# Changing a nanobody against the PH domain of oxysterol-binding protein-related protein 9

The surface covered by this nanobody consisted of a loop and neighbouring strands on the PH domain of human oxysterol-binding protein-related protein 9. The loop offered valine, methionine and lysine side chains, and the strands offered tryptophan and histidine rings. Every structure and every verdict on binding came from computation, not measurement.

Target sequence: ASIMEGPLSKWTNVMKGWQYRWFVLDYNAGLLSYYTSKDKMMRGSRRGCVRLRGAVIGIDDEDDSTFTITVDQKTFHFQARDADEREKWIHALEETIL

Starting nanobody: QVQLQESGGGLVQAGGSLRLSCAASGTSIRNYVAGWYRQAPGKERELVASITPGGSTDYADSVKGRFTISRDNAKNTVYLQMNSLKPEDTAVYYCAVANAAYGDSPRGKKYWGQGTQVTVSS

The two are predicted to dock like this:
């Protein structure tokens, strides 16, 4: 398929902490879009996006469910439900960045 | 090093209003994100409202249109105006602040007040 989608938590800020978002990775566009829910995605009401050109994926040795995307000197923090889901997302993101 | 003291809580009838204050000491909170949380018995603490140093605000859906967060940097104080109160607003309300410089990182430290009780009777 030309997309991958599913839930991840995204760090928003210290007040709100981790917030679930529905993510859509478009392999062809190199774009990771996120919505506050799957329903909002179905309605086209996008919360935000990350253009993946030049992005670098990072991981934390102490937490096997989290990863980062750094692009344009901004770092976004994500948390998957477990290590297996993290690896699926990292694999898809790395293929898209290439 | 930052200490927060809430005030303004109490007992109020449904439909009434209260204004909570959060006085900070130890350092200026001008560059801090500030927020109000509440915790009802048997429930987890939830974010009610937040305000950035630049004045951008955010609210829980359950309080939009009824609550207003504000700040007065000269008084080093954060406020929560609560209007049209409902019994479900009954909770201990806590003030919290965090340095905005760390707001992009999960490692940012949040400072808490002791809480003030708000009880809304029907």
């Amino acid at each position: 398929a030309s997309i991958m989608e599913g839930p991840l938590s995204k760090w928003t800020n210290v007040m709100k902490g981790w917030q679930y978002r529905w993510f859509v990775l478009d392999y062809n566009a190199g774009l990771l879009s996120y919505y506050t829910s799957k329903d909002k995605m179905m309605r086209g009401s996008r919360r935000g996006c990350v253009r993946l050109r030049g992005a670098v994926i990072g991981i934390d040795d102490e937490d096997d469910s989290t990863f980062t995307i750094t692009v344009d000197q901004k770092t976004f923090h994500f948390q998957a439900r477990d290590a297996d889901e993290r690896e699926k997302w990292i694999h898809a993101l790395e293929e898209t960045i290439l | 090093q930052v200490q927060l003291q809430e005030s303004g809580g109490g007992l109020v009838q449904a439909g009434g209003s209260l204004r909570l204050s959060c006085a900070a000491s130890g350092t200026s909170i001008r560059n801090y994100v500030a927020g109000w949380y509440r915790q009802a018995p048997g429930k987890e603490r939830e974010l009610v409202a937040s305000i950035t140093p630049g004045g951008s605000t955010d609210y829980a859906d359950s309080v939009k249109g009824r609550f207003t967060i504000s700040r007065d940097n000269a008084k080093n104080t954060v406020y929560l105006q609560m209007n049209s109160l409902k019994p479900e607003d009954t909770a201990v309300y806590y003030c919290a602040v965090a340095n905005a410089a760390y707001g992009d990182s999960p490692r940012g430290k949040k400072y808490w007040g002791q809480g003030t009780q708000v009880t809304v009777s029907s």

Residues are numbered sequentially along each chain, without an antibody numbering scheme. At the start, binder V33, Y37 and L47 lay against target M15, and binder D58 paired with target K16. The binder's CDR3 loop reached target W11, V14, W18 and H77. Each mutant was built from, and compared with, the best design up to that point, called the working design.

## N99R

Binder N99, in CDR3, had no lasting contact with the target. With arginine there, the binder's hold was predicted to loosen, and the change was dropped. The mutant could not be placed reliably on the target, and the contacts did not explain why.

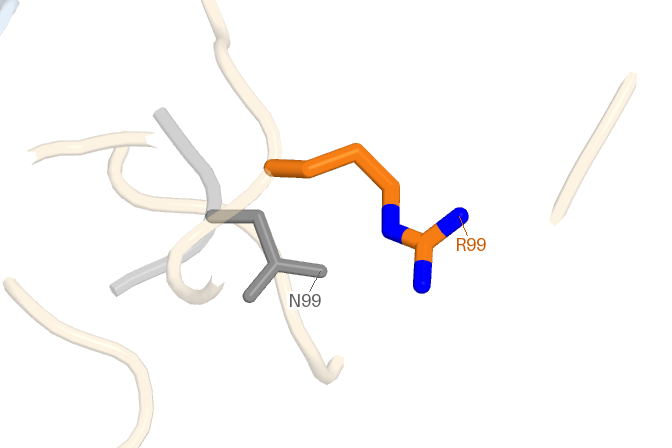
N99R, with no target residue close enough to draw; close-ups show old side chains in gray, new ones in orange and target residues in blue. Throughout, dashed lines are the polar contacts of just the one model drawn; the description keeps to bonds found in a majority of the models.

## G103S

Binder G103, in CDR3, hydrogen-bonded through its backbone to target W11. G103S was predicted to enhance affinity and became the working design. Serine kept that bond, rested against target V14, and bonded to the V14 backbone through both its own backbone and its side chain. Binder K110 also gained contact with target M15. A small hydroxyl-bearing side chain probably suited this spot because it could reach the loop's backbone without crowding it.

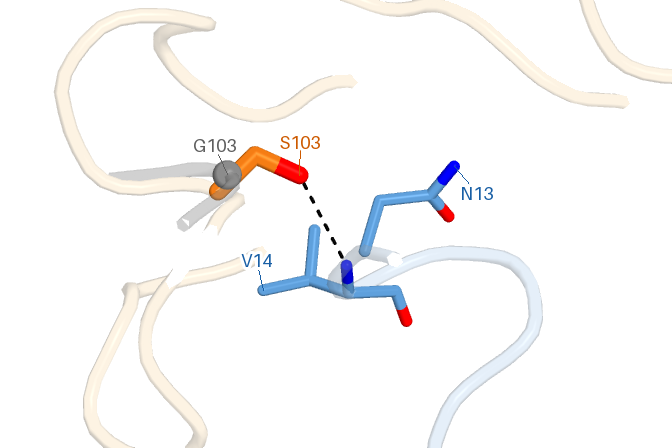
G103S beside target N13 and V14.

## S50N, D58E and A98S

In CDR2, binder S50 lay against target M15 and D58 formed a salt bridge with target K16. In CDR3, A98 touched target V14. This mutant was flagged as probably far looser than the working design and was discarded. No trustworthy binding pose emerged. Extra polarity beside hydrophobic side chains, or a longer reach to the lysine, may have been costly, but no single change could be blamed.

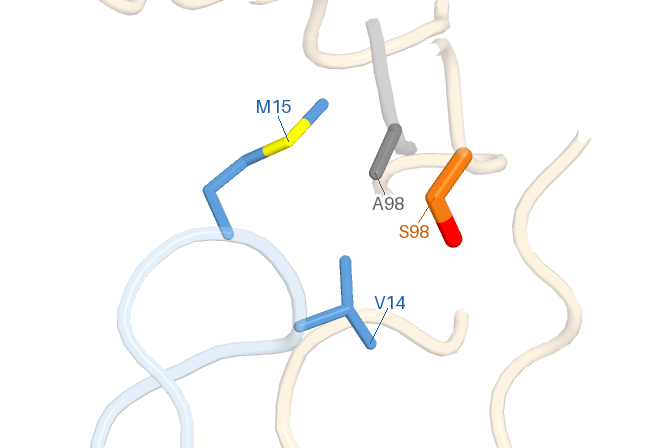
A98S beside target V14 and M15.

## G35A

Binder G35, in CDR1, only grazed target M15. Predicted binding with G35A held about level, so glycine stayed. The new methyl group met M15, while binder S50 lost its contact with the same residue. One contact seems to have been traded for another.

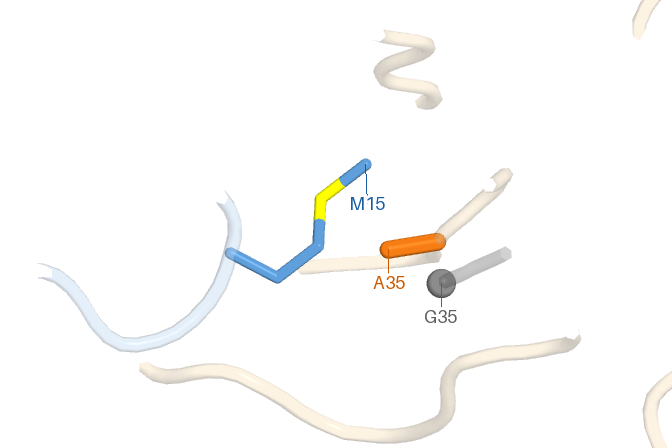
G35A beside target M15.

## V33N, S105Q and P106K

Binder V33, in CDR1, touched target M15. In CDR3, the S105 backbone bonded to target W11, and P106 nestled against target W11, W18 and H77. Once these changes were made, the modelled interaction was severely undermined, and they were rejected. The mutant's position on the target was uncertain. Replacing nonpolar side chains with an amide and a charge plausibly spoiled the packing, though the effects could not be separated.

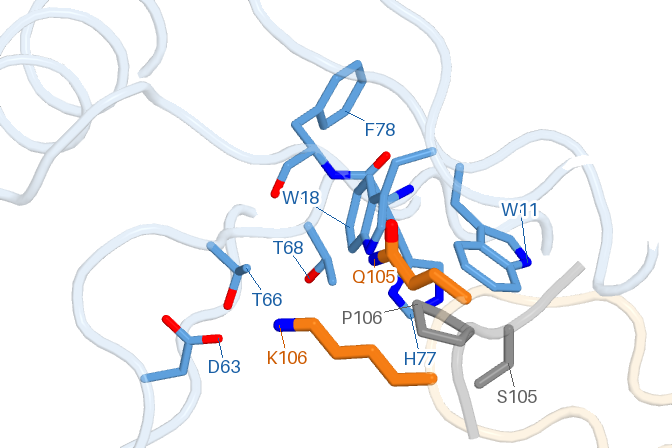
P106K and S105Q, laid onto the earlier design's pose, near target residues including W11, W18 and H77.

## D58W, S103Q and K110W

Binder D58 paired with target K16, and S103 bonded to target W11 and V14. K110, in CDR3, bonded to the target's V14 backbone and lay along M15. This mutant's predicted binding fell far short of the working design's, and it was set aside. It had no dependable pose. Tryptophan cannot form a salt bridge, and every replacement added bulk, so several causes were possible.

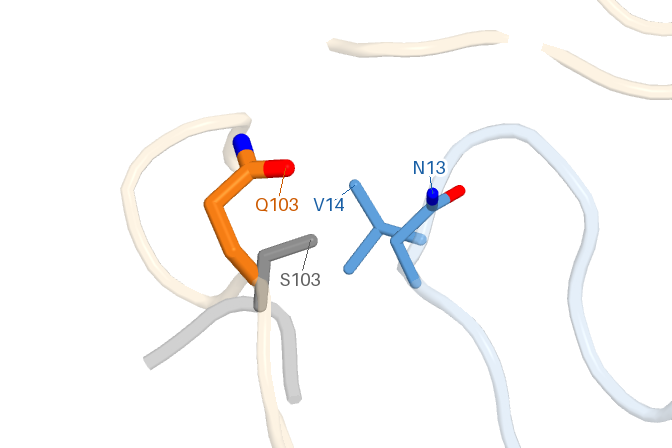
S103Q beside target N13 and V14.

## S105Y

Binder S105 reached target W11 through a backbone hydrogen bond. With tyrosine in its place, the hold on the target was expected to loosen sharply, so serine remained. The complex could not be modelled with confidence. A large ring may have been hard to accommodate in this stretch of CDR3, next to the target's own rings.

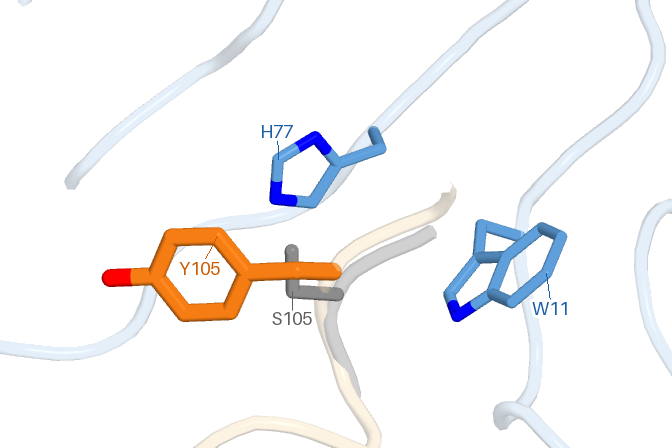
S105Y beside target W11 and H77.

## G108A

Binder G108, in CDR3, barely reached target V14. G108A was classed as affinity-enhancing in the prediction and joined G103S in the working design. Alanine settled against V14, although binder K110 lost its contact with target M15. The methyl group probably filled a small hydrophobic gap, and giving up a flexible glycine may also have steadied the loop.

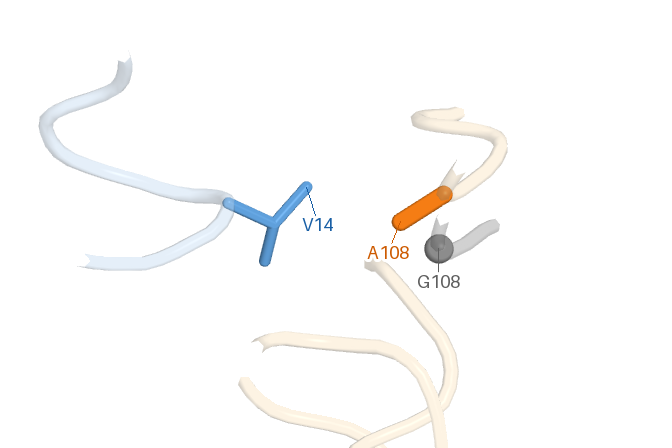
G108A beside target V14.

## A34W, G35V and K110Y

Binder A34 and G35, both in CDR1, skimmed target M15, while K110 touched target V14 and bonded to its backbone. The combination was flagged as probably much looser than the working design and was not kept. No convincing pose was found. Larger CDR1 side chains might have crowded the methionine or disturbed the nanobody's fold, and losing the lysine might have contributed.

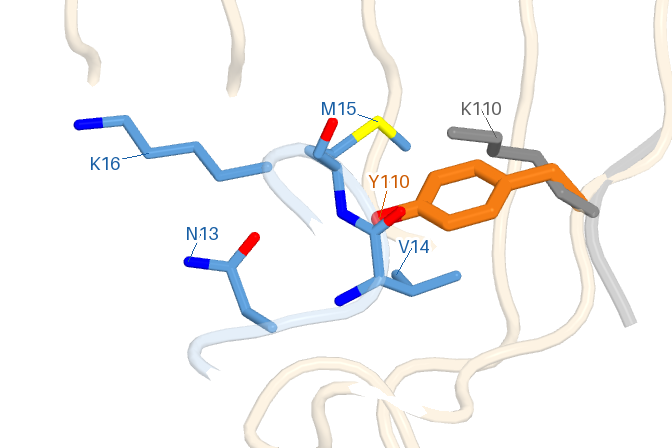
K110Y, laid onto the earlier design's pose, near target N13, V14, M15 and K16.

## R107V

Binder R107, in CDR3, formed a salt bridge with target D60. Computed binding with R107V was essentially unchanged, and arginine was retained. Valine made no persistent contact with the target. The salt bridge therefore seemed to contribute little, as often happens when water competes for both charges.

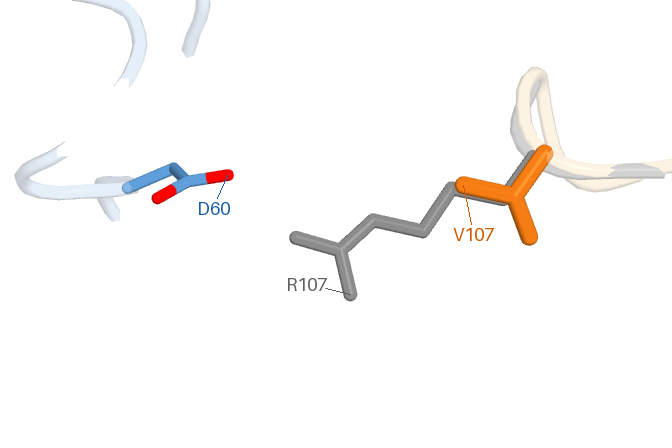
R107V near target D60.

## S105I

In the current working design, binder S105 only brushed target W11 and H77. Once S105I was made, the predicted interaction weakened, and the change was dropped. Isoleucine brushed W11 alone. So small a difference in contacts hardly explained the result, but a bulky, branched hydrophobic residue may have suited the loop's shape less well than serine.

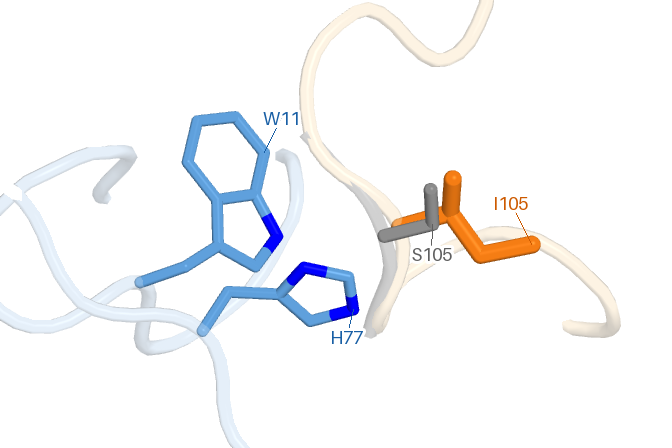
S105I beside target W11 and H77.

## P106F

Binder P106 sat against target W11, W18 and H77. The P106F mutant was predicted to underperform the working design by a wide margin, so proline stayed. Phenylalanine touched the same residues, and the backbone of binder D104 gained a bond to W11. However, binder S103 lost its packing and side-chain bond with target V14. Proline's compact, rigid ring probably helped position the rest of CDR3.

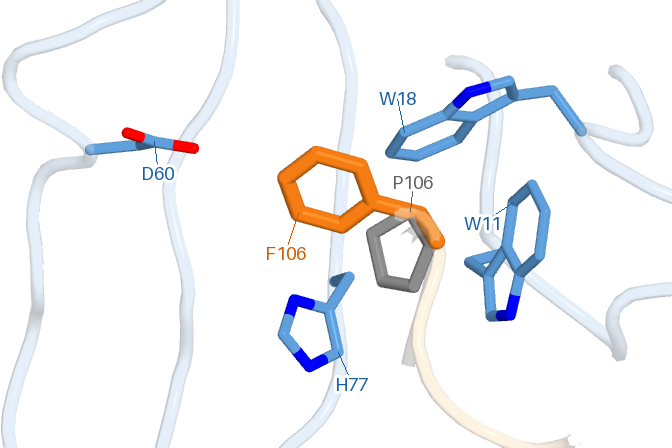
P106F with target W11, W18, D60 and H77.

## S103Y, D104R and K110H

Binder S103 bonded to target W11 and V14, and K110 also bonded to V14. D104, in CDR3, lay at the fringe of target W11, T12 and H77. With these changes present, the hold was predicted to loosen greatly, and none was adopted. The pose was too uncertain to interpret. Added bulk, the charge reversal and the loss of lysine's long reach were all possible causes.

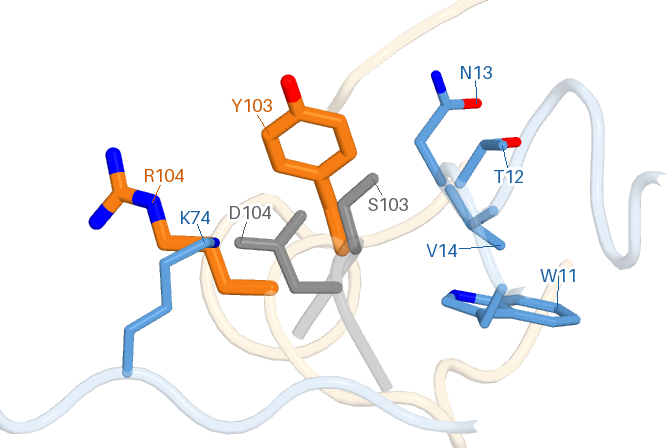
D104R and S103Y, laid onto the earlier design's pose, near target W11, T12, N13, V14 and K74.

## S103Y

Here binder S103, with its bonds to target W11 and V14, was changed alone. S103Y was predicted to lower affinity and was not kept. Tyrosine touched and hydrogen-bonded to target N13 and preserved the backbone pairing with V14. It lost the other V14 contacts, and the bond to W11 passed to binder D104. The ring was probably too large to bond to the loop as serine had. The penalty was milder than in the preceding mutant, suggesting that D104R, K110H or both had added to that loss.

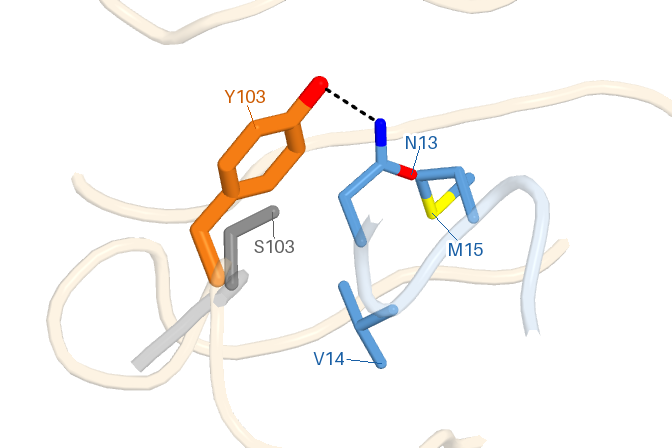
S103Y beside target N13, V14 and M15.

## S105N

Binder S105 had only glancing contact with target W11 and H77. S105N was flagged as probably indistinguishable from the working design, which remained unchanged. Asparagine grazed W11 alone, just as isoleucine had. The position seemed to tolerate a small polar residue better than a large or hydrophobic one, for reasons that target contacts did not reveal.

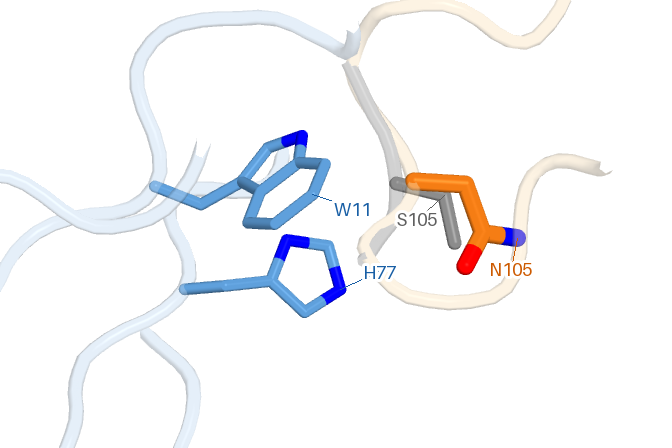
S105N beside target W11 and H77.

## S50L, S103L and D104Q

Binder S50 touched target M15, S103 bonded to target W11 and V14, and D104 skirted target W11, T12 and H77. Predicted binding with these changes worsened greatly, and they were discarded. No reliable pose was obtained. Leucine cannot supply serine's side-chain hydrogen bond and might have crowded either site, but its effects could not be separated from those of D104Q.

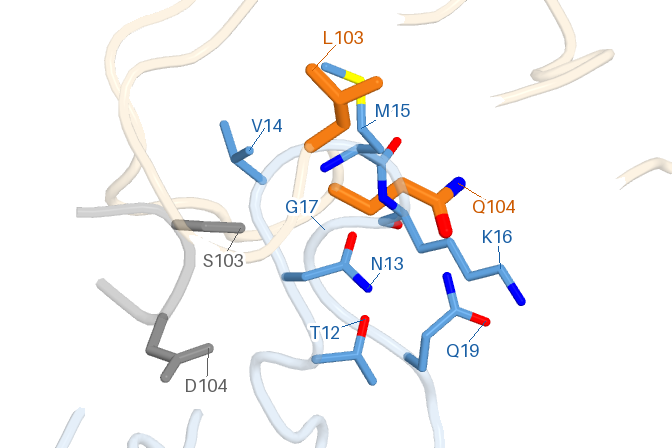
S103L and D104Q, laid onto the earlier design's pose, near target residues including N13, V14, M15 and K16.

## P106L

Binder P106 rested on the rings of target W11, W18 and H77. Once leucine replaced it, the modelled interaction was badly undermined, and proline was again retained. Leucine reached the same rings, but binder S103 lost its bond to W11, along with its packing and side-chain bond with target V14. Binder D104 bonded to W11 instead. As with phenylalanine, hydrophobic contact apparently could not replace the loop shape that proline imposed.

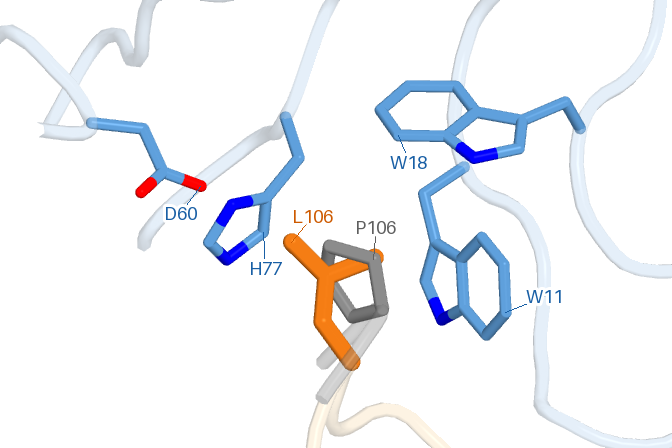
P106L with target W11, W18, D60 and H77.

## S103D, D104N and S105D

Binder S103 bonded to target W11 and V14, while D104 and S105 had only marginal contacts around target W11 and H77. This mutant's predicted binding outperformed the working design's, and all its changes were carried forward.

Binder D103 kept the hydrogen bonds to W11 and V14 and now leaned on target N13 rather than V14. N104 bonded through its side chain to the backbone of target T75, and through its backbone to H77. D105 merely grazed W11. Binder K110 shifted its packing from V14 to target M15, and A108 largely lost contact with V14. Unlike aspartate, asparagine can donate a side-chain hydrogen bond, which may have helped anchor CDR3 to the strand. No mutant isolated that contribution.

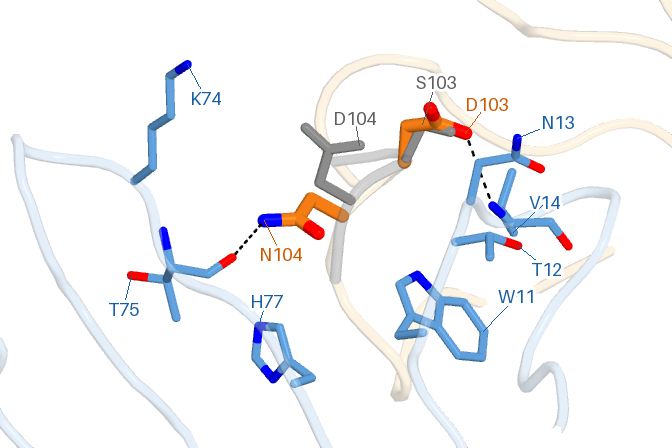
S103D and D104N with target residues including W11, N13, V14, T75 and H77.

## V97N, A108M and K110N

In CDR3, binder V97 grazed target M15 and A108 grazed target V14, while K110 bonded to the V14 backbone and lay along M15. With these changes, the hold was expected to loosen markedly, so the working design stood. The mutant had no credible pose. Asparagine may have been too short to replace lysine or too polar to replace valine, and methionine may have been too large.

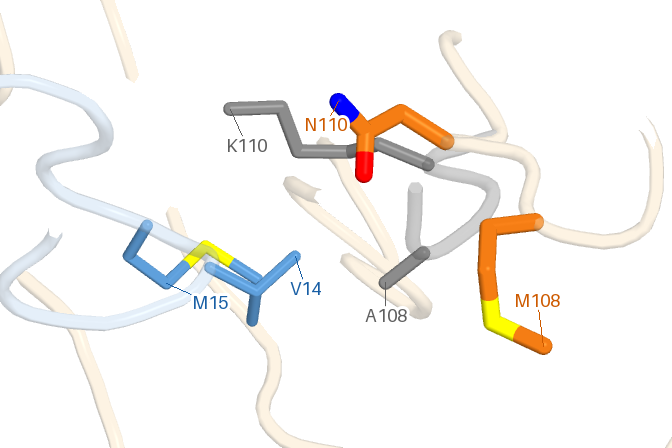
K110N and A108M, laid onto the earlier design's pose, near target V14 and M15.

## The best design

The best design differed from the start by G103D, D104N, S105D and G108A. Its predicted binding was far better than the starting nanobody's, although the modelled interface was only moderately confident.

Final nanobody: QVQLQESGGGLVQAGGSLRLSCAASGTSIRNYVAGWYRQAPGKERELVASITPGGSTDYADSVKGRFTISRDNAKNTVYLQMNSLKPEDTAVYYCAVANAAYDNDPRAKKYWGQGTQVTVSS

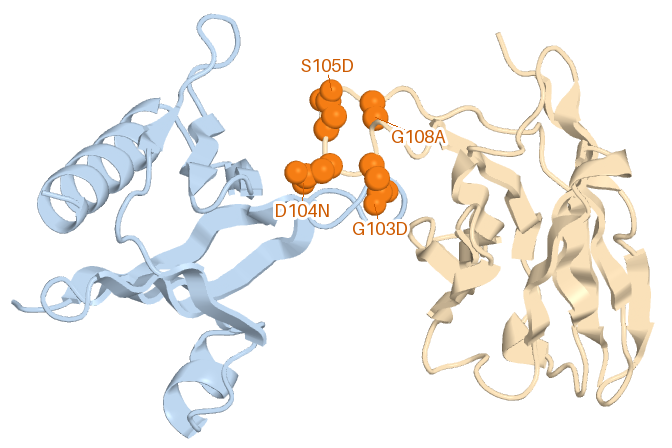
The whole final complex, with the target in pale blue, the binder in pale orange and side chains that differ from the start as orange spheres.

## What this target wants from a binder

The predictions favored a close fit around the target's loop. Binder V33, Y37, L47 and S50 surrounded target M15, with Y37 also bonding to its backbone. Binder A98 met target V14, K110 bonded to the V14 backbone, and the acidic D58 paired with target K16. These positions were changed only in combination or not at all, so their individual requirements remained uncertain.

Within CDR3, the predictions favored a short polar side chain at 103, serine or aspartate, able to bond to the target's V14 backbone. They favored proline at 106 against target W11, W18 and H77, and alanine over glycine at 108. Asparagine at 104 reached target T75 and H77 in the best design, and 105 accepted small polar residues. The salt bridge from binder R107 to target D60 appeared dispensable.

The predictions argued against tyrosine at 103, tyrosine or isoleucine at 105, larger hydrophobic replacements for P106, and arginine at 99. Every mutant that replaced K110 also fared far worse, though always alongside other changes. Overall, they favored small side chains that bonded to the target's backbone while preserving the shape of CDR3.